The binder covers a mostly helical surface of Doc, the death on curing toxin, from Desulfovibrionales. Acidic side chains are scattered across this surface among leucines, histidines and glycines, and an arginine in a loop lies at its edge. The binder is a nanobody of 120 residues, and both chains are numbered sequentially, without an antibody numbering scheme. All structures here are generated by a model, and all effects on binding are predicted from them rather than measured.

Target sequence: MKRYALEITVHAQDDLGDIGEYIESRDGEEQAHAVLDSLLEAVHSLQSLPERGNHPPEMKRLGLTGVRELHVMSYRVLYQIAAGTVYVVAFISARRDVQAQLSERLLR

Starting nanobody: QVQLQESGGGLVQPGGSLRLSCAASGSIFYIVEMGWYRQTPGNQRELVATITSTGTTDYADSLKGRFTISRENAENTVYLQMNSLKPEDTAIYYCKYTIFDQGGRLVDYWGQGTQVTVSS

A model of the two together, with the target as the first chain:
């Protein structure tokens, strides 16, 4: 079984922290933990078959095919694959524009 | 601040078993991952095992089948069951917790280390 290394970028770590704080303030600690569990479970699942994620439509229209996504609850998990490693680069709300959020984060 | 307390190390004969434990206390919002690493003099720390917040485990290939990592959620404690110990398992064993603190920052904490010595 091919297993990829996994890296969560500093920006993506910040996104997770922000999501956790937001949900805790609104819905309490138990709900925040449940959401963080779901997001991290999805992230770790990318160590297998990471090519299954679709390209974000807004990036695909621009001919940028280096970014993939999974949808988890109301969030998009954005990542890139390079040299046997999956790089998780962002967690964003499903209603937000991926291009605007990722313009400064992507691997070149 | 988070504090880690390791226990369970010691001297054991080849073929024996030990169970290490590491409890975290302090201001913890969310534990992302817990793990065990080991180090011999003159070498870098090497991975032994990790366990995620949702229970997914990962082991160094050479140790798979002899060591088992587990966790106790209610007490923020991680365990390492070490069976069929060999002299080459002699090392200082460190626990590591990766935690989101109350401010949403991801922080790694390391234990002080506990010595495991396997000798005839």
């Amino acid at each position: 079984m091919k297993r990829y290394a996994l890296e969560i970028t500093v920006h993506a770590q910040d996104d997770l922290g922000d999501i956790g704080e937001y949900i805790e303030s609104r819905d309490g600690e138990e709900q925040a933990h449940a959401v963080l569990d779901s997001l991290l479970e999805a992230v770790h699942s990318l160590q297998s078959l990471p090519e299954r994620g679709n390209h974000p439509p807004e990036m695909k229209r621009l001919g940028l095919t280096g970014v993939r996504e999974l949808h988890v609850m109301s969030y998009r998990v954005l990542y890139q694959i390079a040299a046997g490693t999956v790089y998780v680069v962002a967690f964003i709300s499903a209603r937000r524009d991926v291009q605007a959020q990722l313009s400064e984060r992507l691997l070149r | 601040q988070v504090q880690l307390q390791e226990s369970g190390g010691g001297l054991v004969q080849p073929g024996g078993s030990l169970r290490l434990s590491c409890a975290a206390s302090g201001s913890i919002f969310y534990i992302v991952e817990m793990g065990w690493y080991r180090q011999t003099p003159g070498n870098q720390r090497e991975l032994v095992a990790t366990i995620t917040s949702t229970g997914t485990t990962d082991y160094a290939d050479s140790l798979k089948g002899r060591f088992t990592i587990s966790r106790e959620n209610a007490e923020n404690t991680v365990y390492l069951q070490m069976n069929s110990l060999k002299p080459e398992d002699t090392a200082i064993y460190y626990c590591k917790y990766t935690i989101f603190d109350q401010g949403g920052r991801l922080v790694d904490y390391w234990g002080q280390g506990t010595q495991v010595t396997v000798s005839s």

Each step mutates the running best, at first the starting design. Mutated positions always belong to the binder.

The first step is Y30F in CDR1. Y30 lies against the target's H33, L36 and L40 and hydrogen-bonds to the side chain and backbone of D37. When Y30F is modeled, the complex is strongly destabilized, and no reliable binding pose emerges. Phenylalanine keeps the ring and lacks only the hydroxyl, which suggests that polar bonding to D37 anchors this loop.

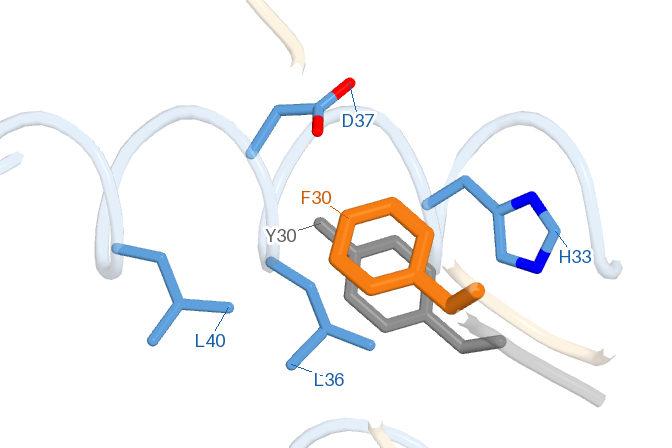
Y30F beside the target's H33, L36, D37 and L40, with the old side chain in gray, the new one in orange and target residues in blue. In every panel, a dashed line is a polar contact in that particular model; only those that persist from model to model count as bonds in the text.

F29A and F100L come next. F29 in CDR1 covers the target's G20, E24, E29, A32 and H33, with a backbone hydrogen bond to H33, while F100 in CDR3 rests on L16 and G17. In predicted binding, the running best holds a large advantage. The variant cannot be placed with confidence. Removing both rings may leave too little surface buried, though neither mutation is tested alone.

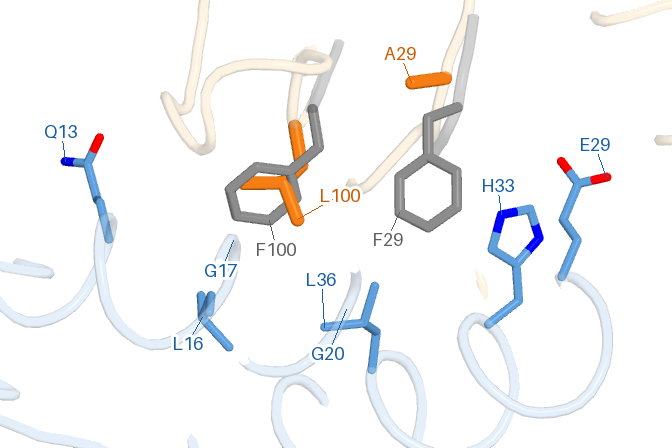
F29A and F100L near the target's L16, G17, G20 and H33.

Y30R replaces the tyrosine bonded to the target's D37, and D58K replaces the CDR2 aspartate that forms a salt bridge with the target's R3. If these go ahead, the running best is expected to remain by far the better binder. Again the pose is uncertain. Arginine may reproduce the ring's packing poorly, and lysine would set one positive charge against another.

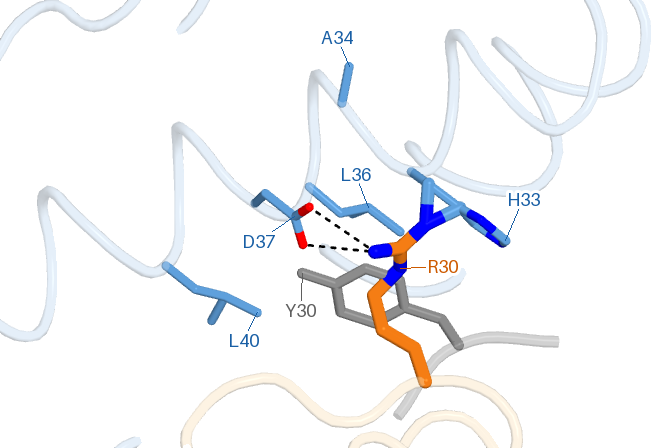
Y30R among the target's H33, A34, L36, D37 and L40.

The next step pairs Y30F with G103I, at a CDR3 glycine that only grazes the target's E21. Set against the running best, the variant is predicted to bind far worse, and it has no dependable pose. Losing the hydroxyl suffices for such a result, so little is learned about isoleucine.

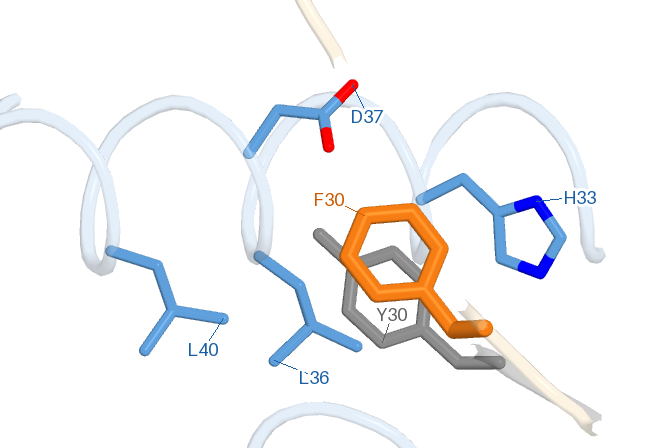
Y30F with the target's H33, L36, D37 and L40.

G104A and L106F both fall in CDR3, where the G104 backbone hydrogen-bonds to the target's E21 and L106 touches Q13. The predicted affinity improves on the running best, and both mutations are carried forward. A104 makes no stable contact, but F106 reaches the target's I8, Q13 and L16 and forms a backbone hydrogen bond with Q13. Elsewhere, binder S53 bonds to D37, F100 extends to L36, and R105 pairs with D14. The loop seems to settle differently, although the credit cannot be divided between the mutations.

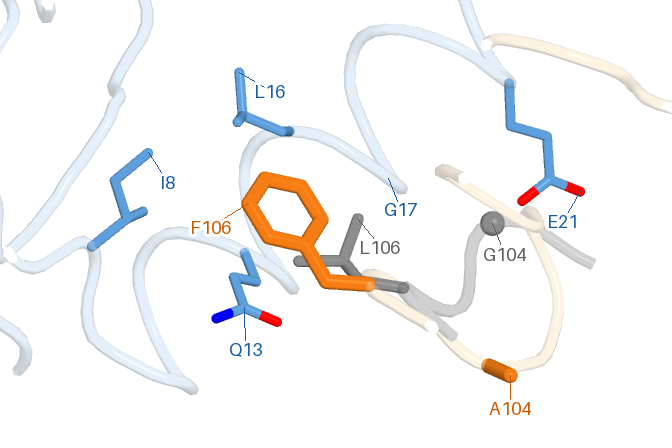
L106F and G104A near the target's I8, Q13, L16, G17 and E21.

Q102S shortens a CDR3 glutamine that leans on the target's E21 and hydrogen-bonds to E24. The modeled complex is about as stable as before, and Q102 stays. Serine merely brushes E21, while binder V32 gains contact with L40 and F100 loses L36. The bond to E24 appears dispensable, perhaps because water serves an exposed glutamate equally well.

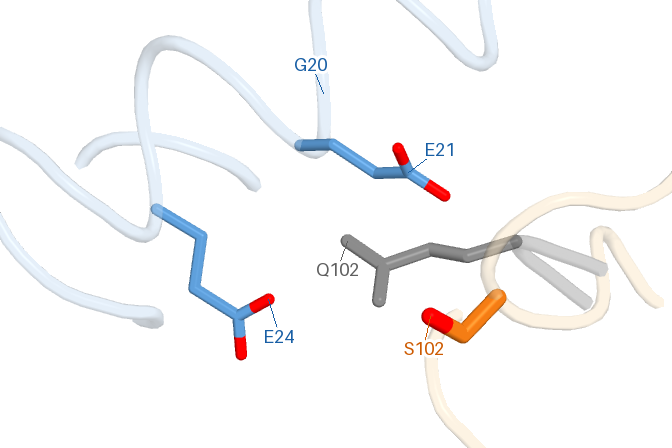
Q102S beside the target's G20, E21 and E24.

T56F changes a CDR2 residue with no persistent target contact, and F100Y adds a hydroxyl to the ring lying on the target's L16, G17 and L36. The computed advantage in binding goes to the running best. F56 finds no partner. Y100 touches G17 and bonds to its backbone but leaves both leucines, and binder F29 loses its packing against H33. This lost packing may explain the decline, with either mutation possibly responsible.

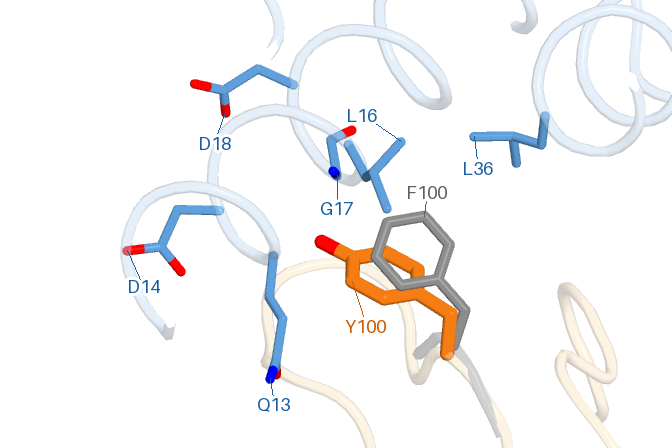
F100Y near the target's Q13, L16, G17 and L36.

F29V and F100L replace the ring against the target's E24, H33 and L36 and the ring against L16, G17 and L36. With these, the running best is predicted to be roughly matched, and it is retained. V29 keeps only the backbone bond to H33, L100 preserves the phenylalanine's contacts, and binder V32 meets L40. Neither position strictly needs a ring in this background. The contrast with F29A and F100L could reflect valine's greater bulk or the altered CDR3.

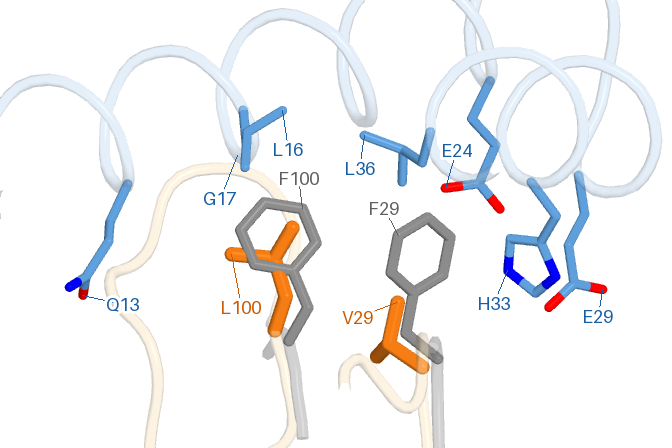
F100L and F29V near the target's L16, G17, E24, H33 and L36.

Y30R is now combined with F106L, replacing the tyrosine on the target's H33, L36, D37 and L40 and the phenylalanine on I8, Q13 and L16. The variant's modeled binding proves far inferior, with no trustworthy pose. Leucine at 106 permits a pose in the starting design, so suspicion falls mainly on the loss of Y30.

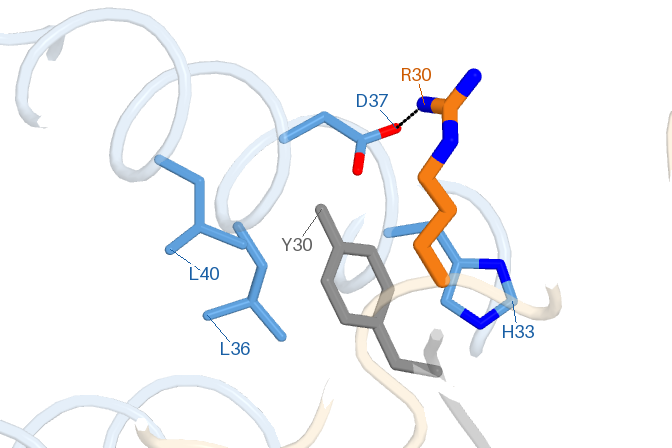
Y30R facing the target's H33, L36, D37 and L40.

F106M alone exchanges that same ring, with its backbone bond to Q13, for a flexible chain. Predicted affinity rises, and the variant becomes the running best. M106 touches only the target's Q13. Binder V32 gains L40 and A104 gains E21, but F29 and F100 lose L36, and the salt bridge from R105 to D14 disappears. Methionine may let the loop seat more comfortably, but the contacts do not explain the gain.

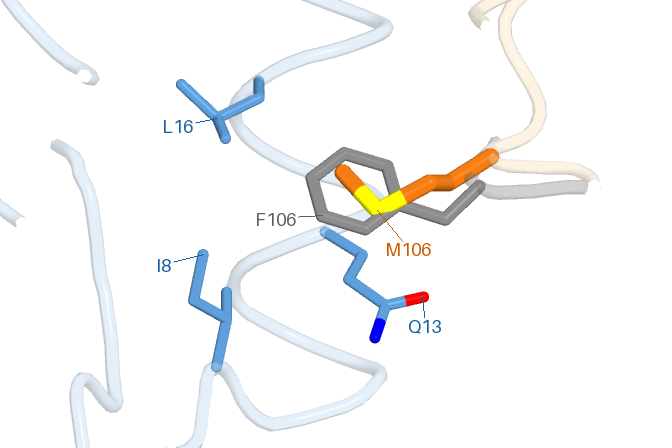
F106M beside the target's I8, Q13 and L16.

F29P and S53D follow. F29 contacts the target's G20, E24 and H33 and retains its backbone bond to H33, while S53 in CDR2 hydrogen-bonds to D37. When the pair is modeled, the complex is severely destabilized and lacks a convincing pose. Either mutation could account for this: proline constrains the backbone and has no amide hydrogen, and aspartate would probably repel D37.

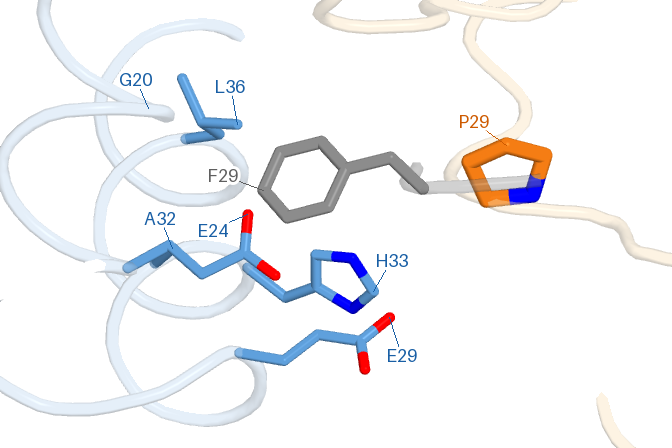
F29P near the target's G20, E24, E29, H33 and L36.

T52Y and D58Y put tyrosines in CDR2, where T52 touches the target's H44 and D58 pairs with R3. The predicted binding comparison favors the running best. The tyrosines rest on those same partners, and binder F29 and T54 pick up E29 and E41. The added packing may not repay the lost salt bridge, although crowding at 52 is also possible.

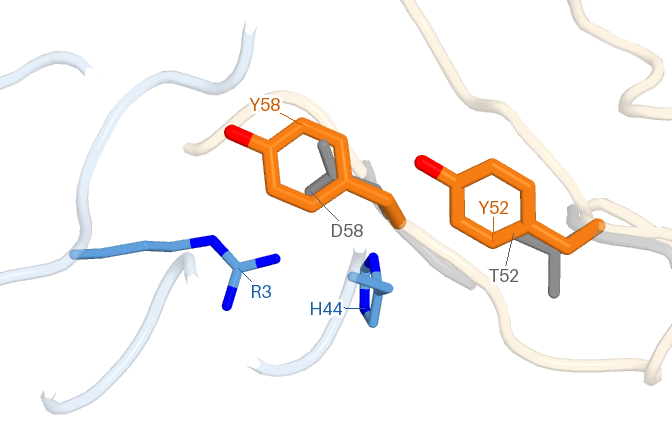
T52Y and D58Y with the target's R3 and H44.

Q102R alters a glutamine that now has no lasting contact, and M106L replaces the methionine on the target's Q13. If both are adopted, binding is expected to fall far short of the running best. R102 forms salt bridges with the target's E24 and E29, L106 still touches Q13, and binder A104 loses E21. The contacts hardly account for so large a decline, and new salt bridges evidently guarantee nothing.

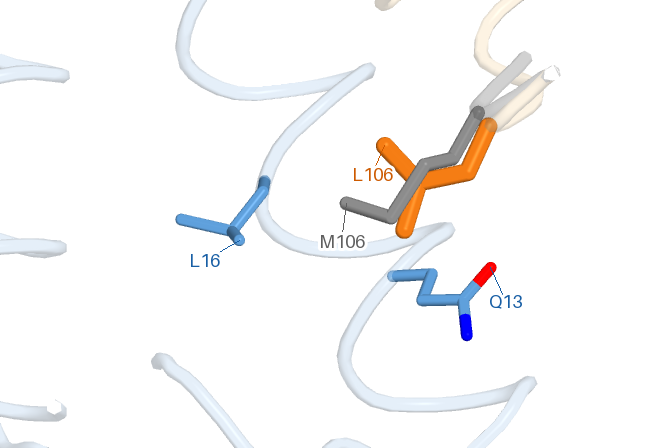
M106L beside the target's Q13 and L16.

R105K swaps basic residues at a CDR3 position currently without a steady partner. Compared with the running best, the variant is essentially indistinguishable in computed binding, so arginine remains. K105 forms a salt bridge with the target's D14, whose benefit may be offset by desolvating the charges and restraining a mobile side chain.

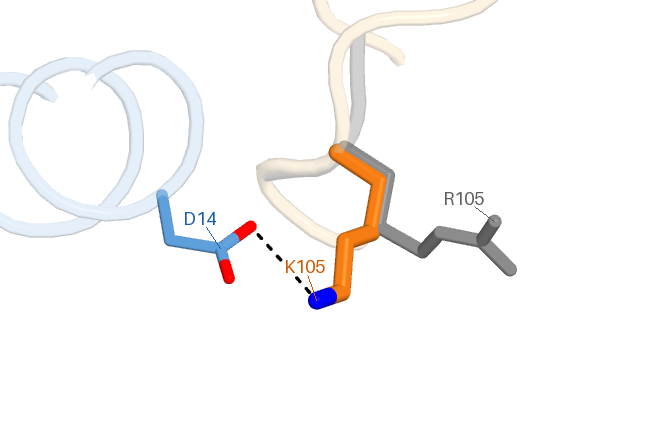
R105K with the target's D14.

E33D shortens a CDR1 glutamate that just reaches the target's H44, and A104Q enlarges the alanine against G17 and E21. Predicted affinity declines from the running best. Neither new residue holds a contact. Glutamine is plausibly too large to sit so near the helix, though E33D may contribute.

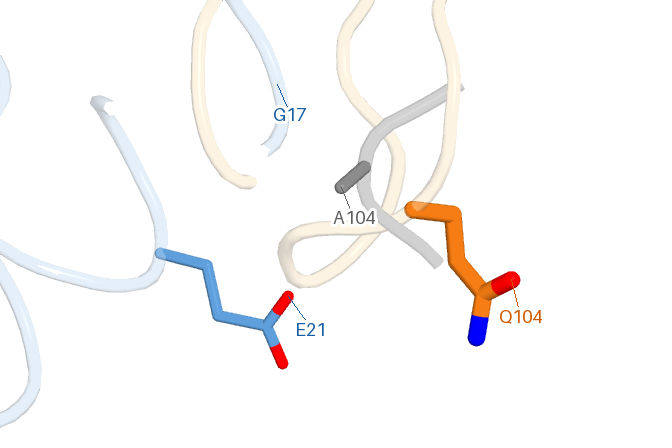
A104Q near the target's G17 and E21.

V32L enlarges the CDR1 valine on the target's L40, and M106R puts a charge in place of the methionine on Q13. In the model, the complex is greatly destabilized and no pose is well supported. Leucine may crowd L40, or arginine may be ill suited to the nonpolar patch around the target's L16.

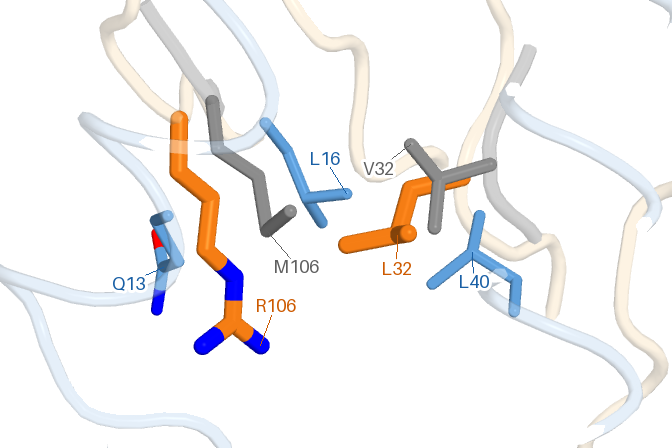
M106R and V32L with the target's Q13, L16 and L40.

I99V trims a CDR3 residue that makes no regular target contact, while F100Y modifies the ring on the target's L16 and G17. The predicted advantage in binding goes to the variant, which becomes the running best. V99 still has no partner, but Y100 keeps L16 and G17 and hydrogen-bonds to the Q13 backbone. Binder F29 gains E29, and A104 loses E21. Alongside T56F, tyrosine bonds to G17 and leaves L16, so its value probably depends on how neighbors such as V99 and M106 position it.

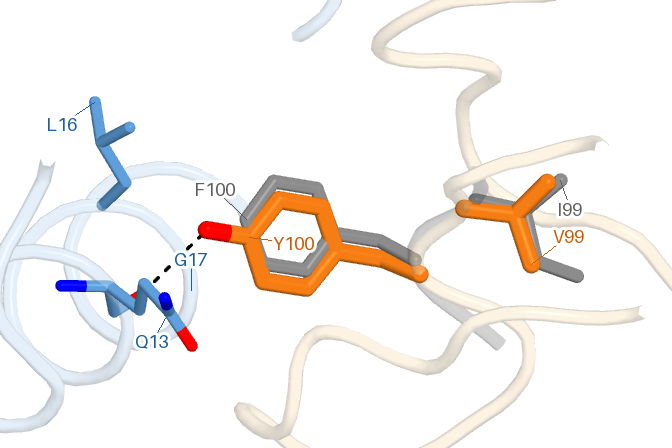
F100Y and I99V near the target's Q13, L16 and G17.

Y100N replaces that tyrosine on the target's Q13, L16 and G17, and R105K changes an arginine skimming D14. With both in place, the running best is expected to bind far better than the variant. N100 makes only glancing contact with L16, G17 and L36, and K105 rests on D14. Binder Q102 bonds to E24, but F29 loses G20 and A104 loses G17. Since R105K alone is neutral in the earlier background, the small polar residue at 100 is the likelier cause.

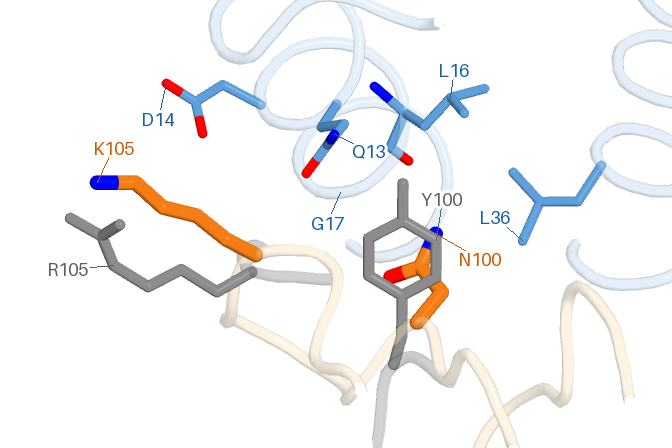
Y100N and R105K near the target's Q13, D14, L16, G17 and L36.

The best design overall carries I99V, F100Y, G104A and L106M, all in CDR3. It is predicted to bind far better than the starting nanobody, and its modeled interface is well defined.

Final nanobody: QVQLQESGGGLVQPGGSLRLSCAASGSIFYIVEMGWYRQTPGNQRELVATITSTGTTDYADSLKGRFTISRENAENTVYLQMNSLKPEDTAIYYCKYTVYDQGARMVDYWGQGTQVTVSS

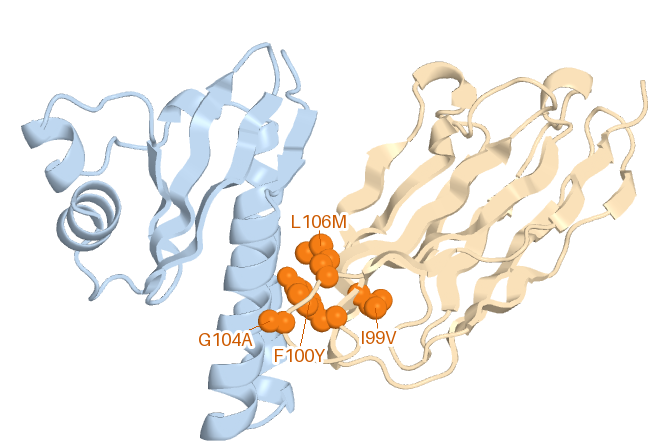
The final complex, with the target in pale blue, the binder in pale orange and side chains that differ from the start as orange spheres.

Against this target, the predictions favor a tyrosine at binder position 30, bonded to D37 and lying on H33, L36 and L40. Position 100 calls for a sizeable, largely nonpolar side chain over the target's L16 and G17, with tyrosine favored where it can also reach the Q13 backbone. Position 29 accepts phenylalanine or, in one background, valine, both keeping the backbone bond to H33. Methionine is preferred at 106, and the best design keeps small residues at 32 and 104, a serine at 53 for the target's D37 and an aspartate at 58 for R3.

The predictions most clearly disfavor losing the Y30 hydroxyl. On the weaker evidence of paired mutations, they also argue against alanine or proline at 29, asparagine at 100, arginine at 106, bulk at 32 or 104, and like charges opposite the target's D37 or R3. Although the surface is acidic, added salt bridges from binder positions 102 and 105 bring no predicted gain in the variants tried.